Engineer: What surface does this nanobody cover on its target, a SUF system NifU family Fe-S cluster assembly protein?

Analyst: A patch of helices and connecting loops, where hydrophobic side chains lie among charged ones. Every structure here, and every gain, loss or neutral effect, is a computational estimate rather than a measurement.

Engineer: Here are the sequences, each numbered sequentially rather than by an antibody scheme.

Target: MAVSYEMYQEQILDHYKHPRNKGSLPGATKNARDTNPLCGDEVVLHLKVDGSDRIADVRFEGQGCAISQASASMLTTIVKGMSLGDATALDRDAILKKLGIPLSAVRLKCALLSLHVLKVALGPKPDVSK

Starting nanobody: QVQLQESGGGLVQAGGSLRLSCTTSGLPLGAYDLSWFRQAPGEEREFVGAIDGFDGSTDYADSVKGRFTISRDNAKNTFYLQMNSLKTEDTAVYYCAAGLIGQDRRESNIRYWGQGTQVTVSS

Modelled complex:
């Protein structure tokens, strides 16, 4: 049983105040940026993809609410070292379960902005159904 | 490419202990739900337990709670199954497995399987 939402709120604040992997990434091979159209949250992702199609390094930049920035911080920690295929296959629950608090429809956009930016940076896999 | 390889299986007396290891390559453990399954002869493969690679939270099948413990060493890309108070009913091939975090702990969600290691518990 979850003890309370207080633990998750403290983790969110920790990632907001002490973000992991925040900054530029010299040598990035993939980049993407997007904003939350309602309020101006911004997330930029920089990825360095190695010759084995793995995310060898990742950084994020941007500003916004604690939810969007903490989500980006958590996501970069998750995806560092993943194959492109597995990173592309991450779904919303990879982030939402780690945030662990109930979110309004508006806050869901904040929470999922970084994952959306990741999907843009990686691009969809080619459709092989011809 | 991702590889999972079990080690540490063997023959052990009832009441004894055994530790299985799953060494991974190409798999940053923090992005994955890391699990153990087992299959006894003539039975379907069953869930034993799992550890979330990101936050370290664990869950176990009722049949092994209190006797088995899963842990991980992300620096060694290895996770473990410590089996204590072993019973003859624990005899099976044990498989390590990995699925993406956030997904339910179901066999159909497993993306990577090890080859399996035999554990035999004698009376």
């Amino acid at each position: 049983m979850a003890v309370s939402y207080e633990m998750y709120q403290e983790q969110i604040l920790d990632h907001y105040k002490h973000p992991r992997n925040k900054g530029s990434l010299p040598g990035a091979t993939k980049n993407a940026r997007d904003t939350n159209p309602l309020c101006g949250d911004e997330v930029v992702l920089h990825l360095k993809v190695d010759g084995s199609d793995r995310i060898a390094d990742v950084r994020f930049e941007g500003q916004g609410c604690a939810i969007s920035q903490a989500s980006a911080s958590m996501l970069t920690t998750i995806v560092k070292g993943m194959s492109l295929g597995d990173a592309t296959a991450l779904d919303r629950d990879a982030i939402l379960k780690k945030l662990g608090i109930p979110l309004s429809a508006v806050r869901l956009k904040c929470a999922l902005l970084s994952l959306h930016v990741l999907k843009v940076a990686l691009g969809p896999k080619p459709d092989v159904s011809k | 490419q991702v590889q999972l390889q079990e080690s540490g299986g063997g023959l052990v007396q009832a009441g004894g202990s055994l530790r299985l290891s799953c060494t991974t390559s190409g798999l940053p453990l923090g992005a994955y739900d890391l699990s153990w399954f087992r299959q006894a002869p003539g039975e379907e493969r069953e869930f034993v337990g799992a550890i979330d690679g990101f936050d370290g939270s664990t869950d176990y099948a009722d049949s092994v709670k209190g006797r088995f413990t899963i842990s991980r060493d992300n620096a060694k890309n290895t996770f473990y199954l410590q089996m204590n108070s072993l019973k003859t009913e624990d005899t099976a091939v044990y498989y390590c497995a990995a699925g993406l975090i956030g997904q339910d702990r179901r066999e159909s969600n497993i993306r990577y399987w090890g080859q399996g290691t035999q554990v035999t518990v004698s009376s």

How do they meet?

Analyst: In the binder's CDR1, the G26 backbone hydrogen-bonds to target R54, while P28, A31 and Y32 cover target I78, G81 and M82. In CDR2, D52 and D55 form salt bridges with target K98, and F54 rests on I78 and K98. In CDR3, L100 and I101 lie against target I78, D86, A89, L90 and A94, while G102 and D104 engage K97. Binder Y32, R111 and Y112 converge on target D86.

Engineer: The first trial changes the binder's CDR3 with D104W. What happens?

Analyst: It is predicted to bind far worse. Tryptophan lies against target K97 but cannot replace the aspartate's salt bridge. Binder G26, P28 and F54 also lose contacts, so the disturbance seems to spread across the interface. The starting design remains the parent sequence.

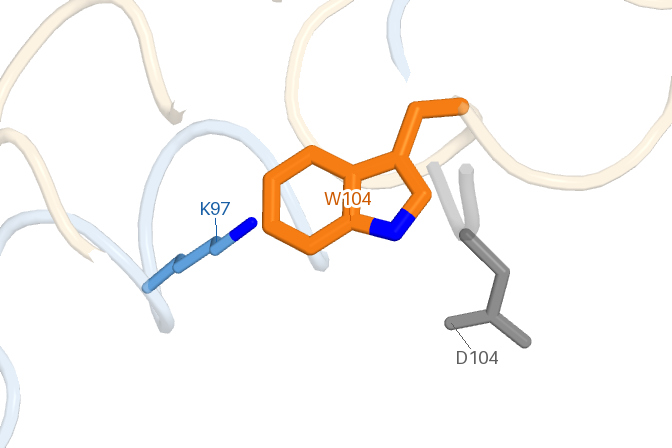
Binder change D104W beside target K97, with the old side chain gray, the new one orange and target residues blue. These views use one predicted model apiece and draw its polar contacts as dashes; the text goes by what most predictions agree on, which may be fewer bonds.

Engineer: What about G26T, F54Y and D104L together?

Analyst: That set is expected to reduce affinity and is dropped. Y54 gains a hydrogen bond to target T77 but leaves I78, T26 loses the backbone bond to R54, and L104 has no lasting contact. Blame cannot be divided, though both replacements of D104 give up its pairing with K97.

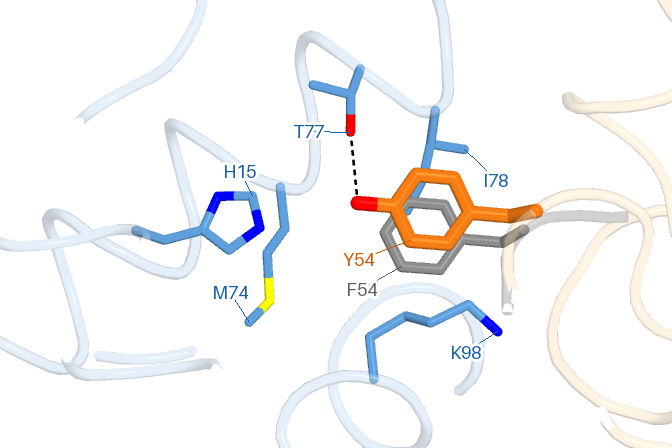
Binder change F54Y with target H15, M74, T77, I78 and K98.

Engineer: And A31G, in CDR1?

Analyst: This is expected to enhance affinity, and it joins the parent sequence. Alanine sits against target I78 and M82, whereas glycine only grazes them. Less contact does not explain a gain, but losing the methyl group may relieve crowding or let the loop bend more comfortably.

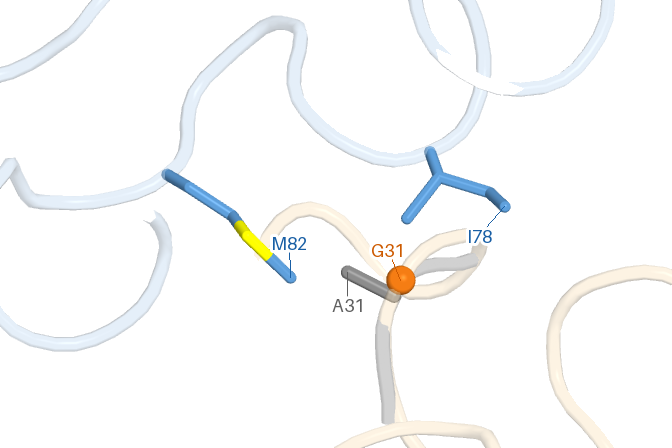
Binder change A31G with target I78 and M82.

Engineer: How do P28R, D55G and G102D fare?

Analyst: The variant is predicted to bind much worse, so the parent sequence stays. No reliable binding arrangement emerges, leaving the new contacts unknown. The changes remove a proline lying on target K80, G81 and M82, an acid paired with K98, and a glycine whose backbone bonds to K97. Any could matter.

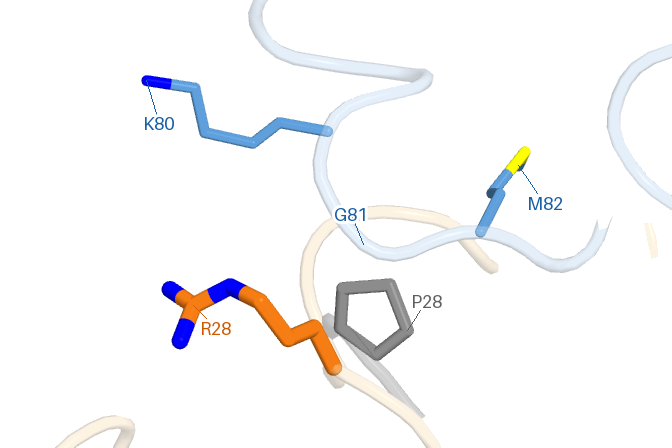
Binder change P28R, overlaid on the parent sequence's pose, with target K80, G81 and M82.

Engineer: What does G99T do in CDR3?

Analyst: Predicted affinity is essentially unchanged, and the change is not kept. Neither residue makes lasting contact with the target, which probably explains the tolerance.

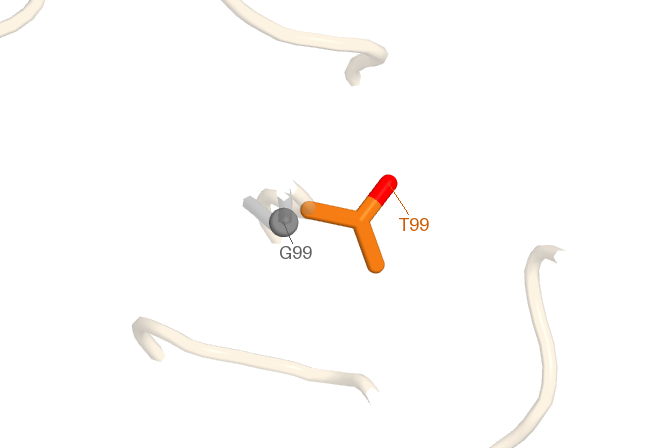
Binder change G99T, with no target residue near enough to draw.

Engineer: Next come P28D, G102Q and Y112N.

Analyst: Together they are expected to reduce affinity sharply and are discarded. Q102 keeps the bond to target K97, adds one to the A89 backbone, and reaches L90, D91, D93 and A94. However, D28 only brushes K80 and G81, N112 loses the tyrosine's hold on D86, and binder L100 and I101 slip off L90 and A94. New contacts at the edge apparently cannot offset these losses.

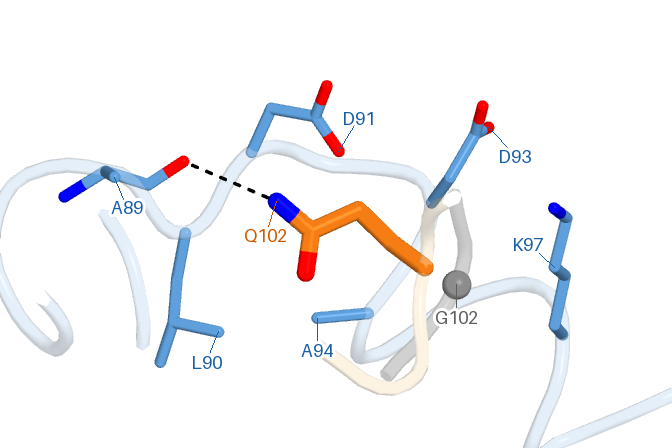
Binder change G102Q with target A89, L90, D91, D93, A94 and K97.

Engineer: What of L29F and G30S in CDR1, with S57R in CDR2?

Analyst: This combination is predicted to bind better and becomes the parent sequence. S30 settles against target T77, where glycine only skimmed I78. R57 comes just within reach of target M7 and Y8, and position 29 stays clear of the target before and after. The T77 contact may help, or F29 may support the loop, but no change is isolated.

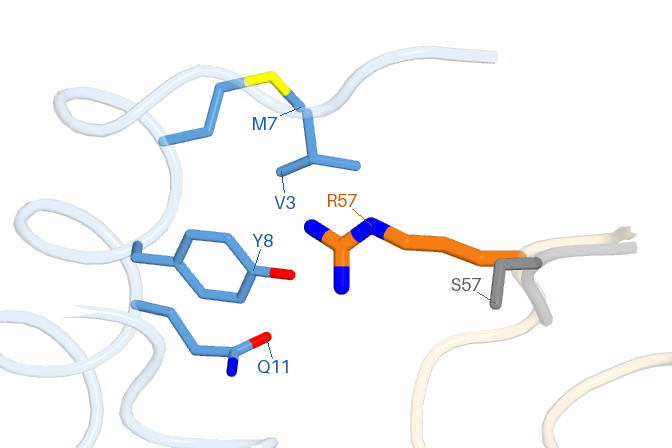
Binder change S57R with target V3, M7, Y8 and Q11.

Engineer: What happens with Y32F in CDR1?

Analyst: It is predicted to bind about equally well, so tyrosine stays. Phenylalanine loses the hydrogen bond to target D86 while keeping the ring against M82 and D86. The hydroxyl seems dispensable, perhaps because binder R111 and Y112 already supply polar partners for that acid.

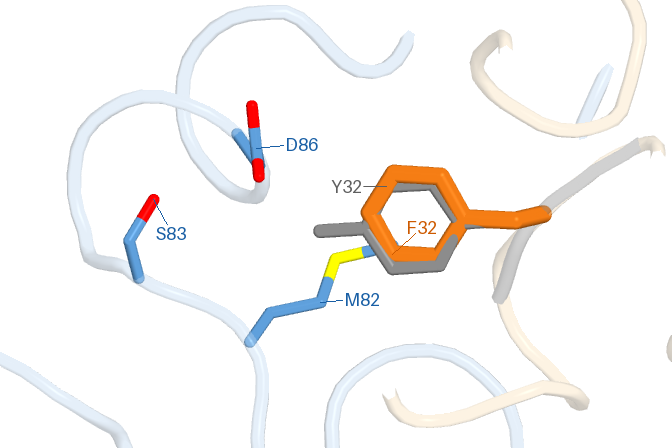
Binder change Y32F with target M82, S83 and D86.

Engineer: And S30N, L100F and Y112L?

Analyst: A large reduction in affinity is expected, and none is retained. N30 still meets target T77, and F100 adds M82 to the leucine's contacts. But L112 leaves D86, and binder R111 no longer lies snugly against it. As with Y112N, weakening the group around D86 is a plausible cause, though the larger ring at 100 could contribute.

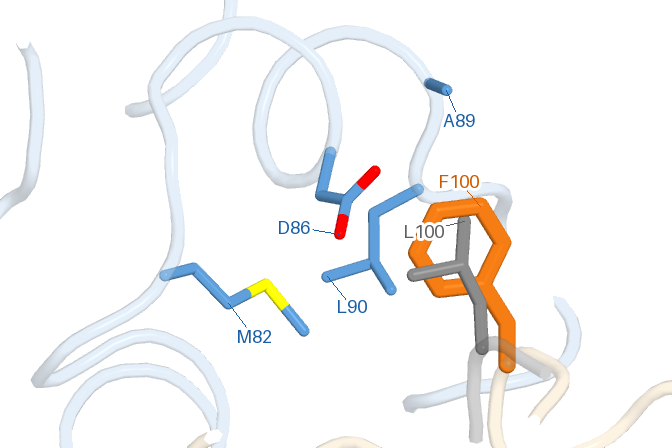
Binder change L100F with target M82, D86, A89 and L90.

Engineer: What does G31V do alone?

Analyst: Valine is predicted to bind far worse, so glycine stays. V31 makes closer contact with target I78, yet binder S30 and F54 lose T77, and I101 loses A94. The branched side chain probably acts as a wedge, which fits glycine also outperforming alanine.

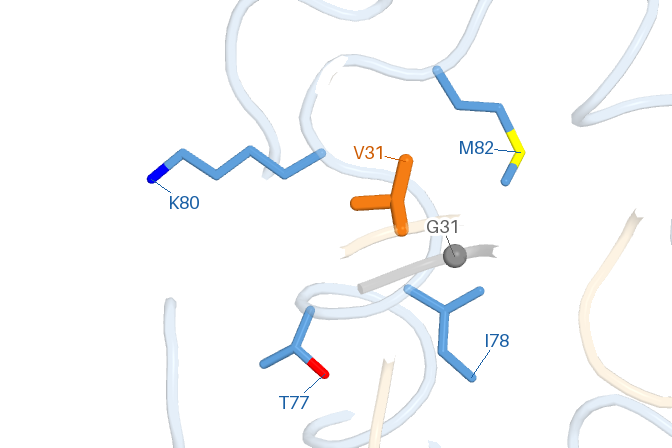
Binder change G31V with target T77, I78, K80 and M82.

Engineer: How about G26I, D52Y and I101V?

Analyst: They are expected to reduce affinity greatly and are set aside. I26 touches target R54 without the backbone bond, Y52 forfeits the K98 salt bridge, and the shorter V101 keeps A94 but loses I78 and K98. Binder F54 shifts from M74 and T77 toward K97. New hydrogen bonds, from S30 to the T77 backbone and D55 to target Y8, apparently do not compensate.

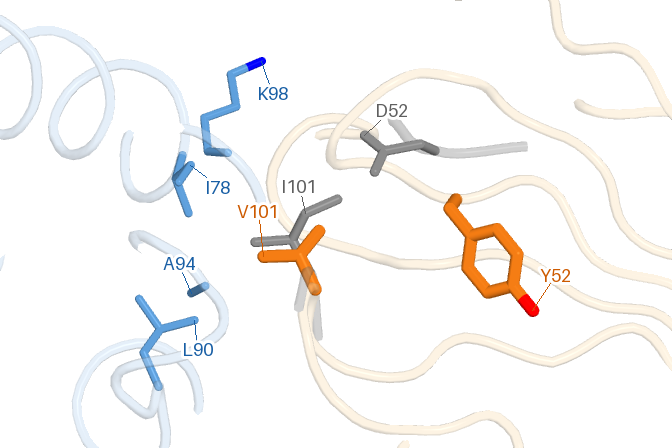
Binder changes I101V and D52Y with target I78, L90, A94 and K98.

Engineer: What about S30F?

Analyst: Little difference in affinity is expected, and the parent sequence keeps serine. Both side chains rest against target T77. Position 30 seems to have room for bulk without profiting from it.

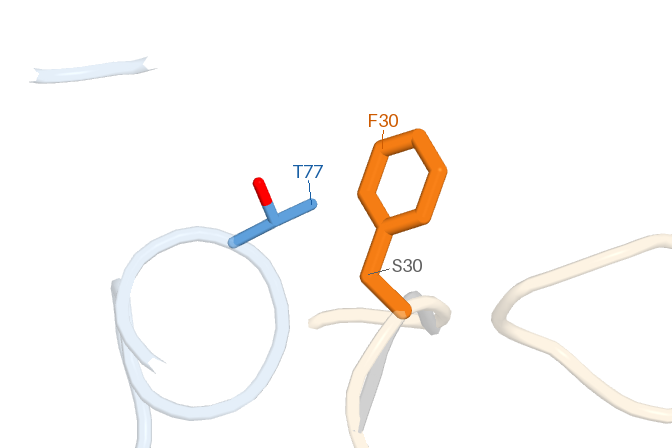
Binder change S30F with target T77.

Engineer: Now G31D, R57P and Y112R?

Analyst: This variant is predicted to bind much worse and is not adopted. Its placement is too uncertain to read contacts from. Aspartate could crowd a charge against target I78 and M82, proline could distort CDR2, and replacing Y112 removes a partner of D86. These remain inferences.

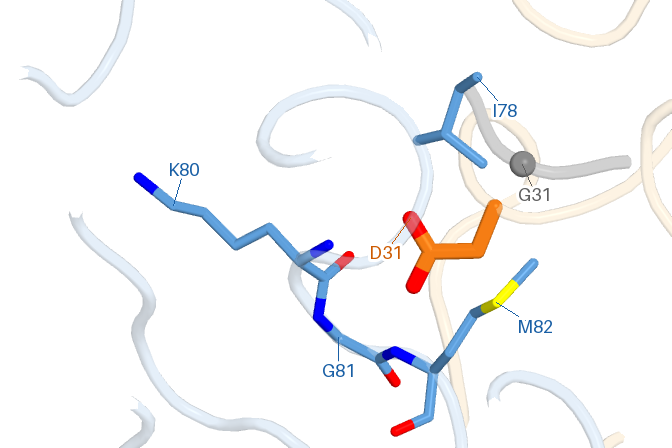
Binder change G31D, overlaid on the parent sequence's pose, with target I78, K80, G81 and M82.

Engineer: What follows from G26D, S30V and Y32V, all in CDR1?

Analyst: Affinity is expected to fall steeply, again without a trustworthy pose, so the parent sequence stands. The original residues engage target R54, T77, M82 and D86. Valine removes the ring that Y32F preserves, making position 32 a suspect, though the other changes could share the blame.

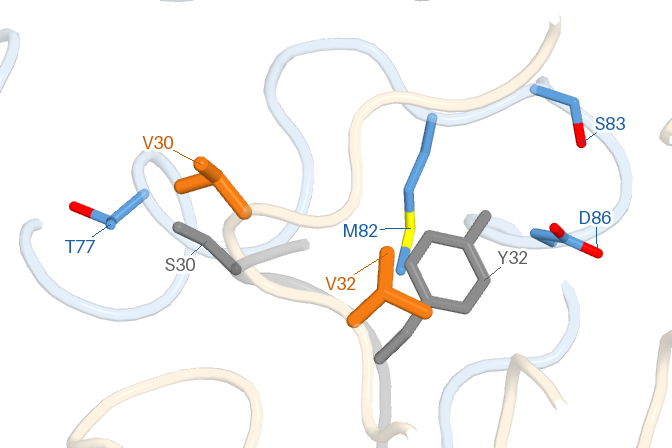
Binder changes Y32V and S30V, overlaid on the parent sequence's pose, with target T77, M82, S83 and D86.

Engineer: And P28R, S30D and G31A?

Analyst: The result is predicted to bind far worse and is dropped. R28 trades proline's contact with target G81 for K80 and hydrogen-bonds to the backbones of T77, I78 and K80. D30 loses T77, and A31 restores the less favored methyl against I78. Losing proline's rigidity may also outweigh the new bonds.

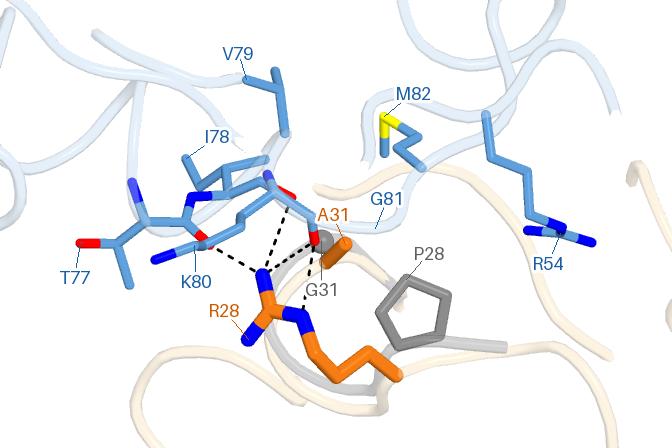
Binder changes P28R and G31A with target R54, T77, I78, V79, K80, G81 and M82.

Engineer: Which design comes out best overall?

Analyst: The one carrying L29F, G30S, A31G and S57R. It is predicted to bind far better than the start, with a confidently modelled interface.

Final nanobody: QVQLQESGGGLVQAGGSLRLSCTTSGLPFSGYDLSWFRQAPGEEREFVGAIDGFDGRTDYADSVKGRFTISRDNAKNTFYLQMNSLKTEDTAVYYCAAGLIGQDRRESNIRYWGQGTQVTVSS

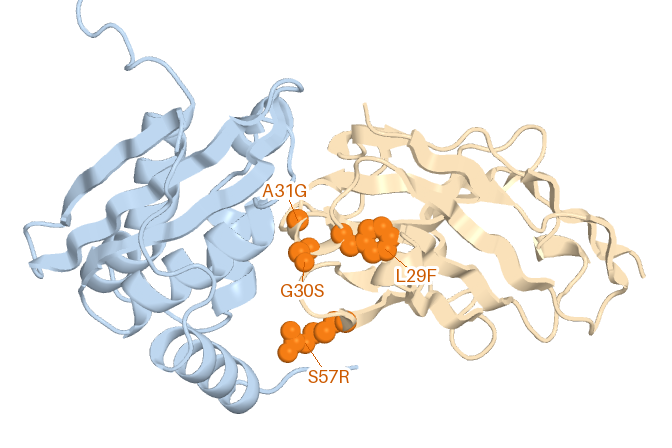
The final complex, with the target pale blue, the binder pale orange and side chains that differ from the start as orange spheres.

Engineer: So what does this target want from a binder?

Analyst: The predictions favor acids facing its lysines: binder D104 for K97, and D52 and D55 for K98. They favor hydrophobic F54, L100 and I101 over the patch containing target I78, L90 and A94, with R111 and Y112 on D86. In CDR1, they favor glycine at 31, an aromatic ring at 32, and serine or phenylalanine at 30 against T77. Binder G26, P28 and G102 look worth keeping, although they, like most of these positions, change only in combinations. The clearest things to avoid are bulk at 31 and trading the salt bridge at 104 for a hydrophobic side chain. Extra contacts tend not to improve predicted binding when established ones are lost along the way.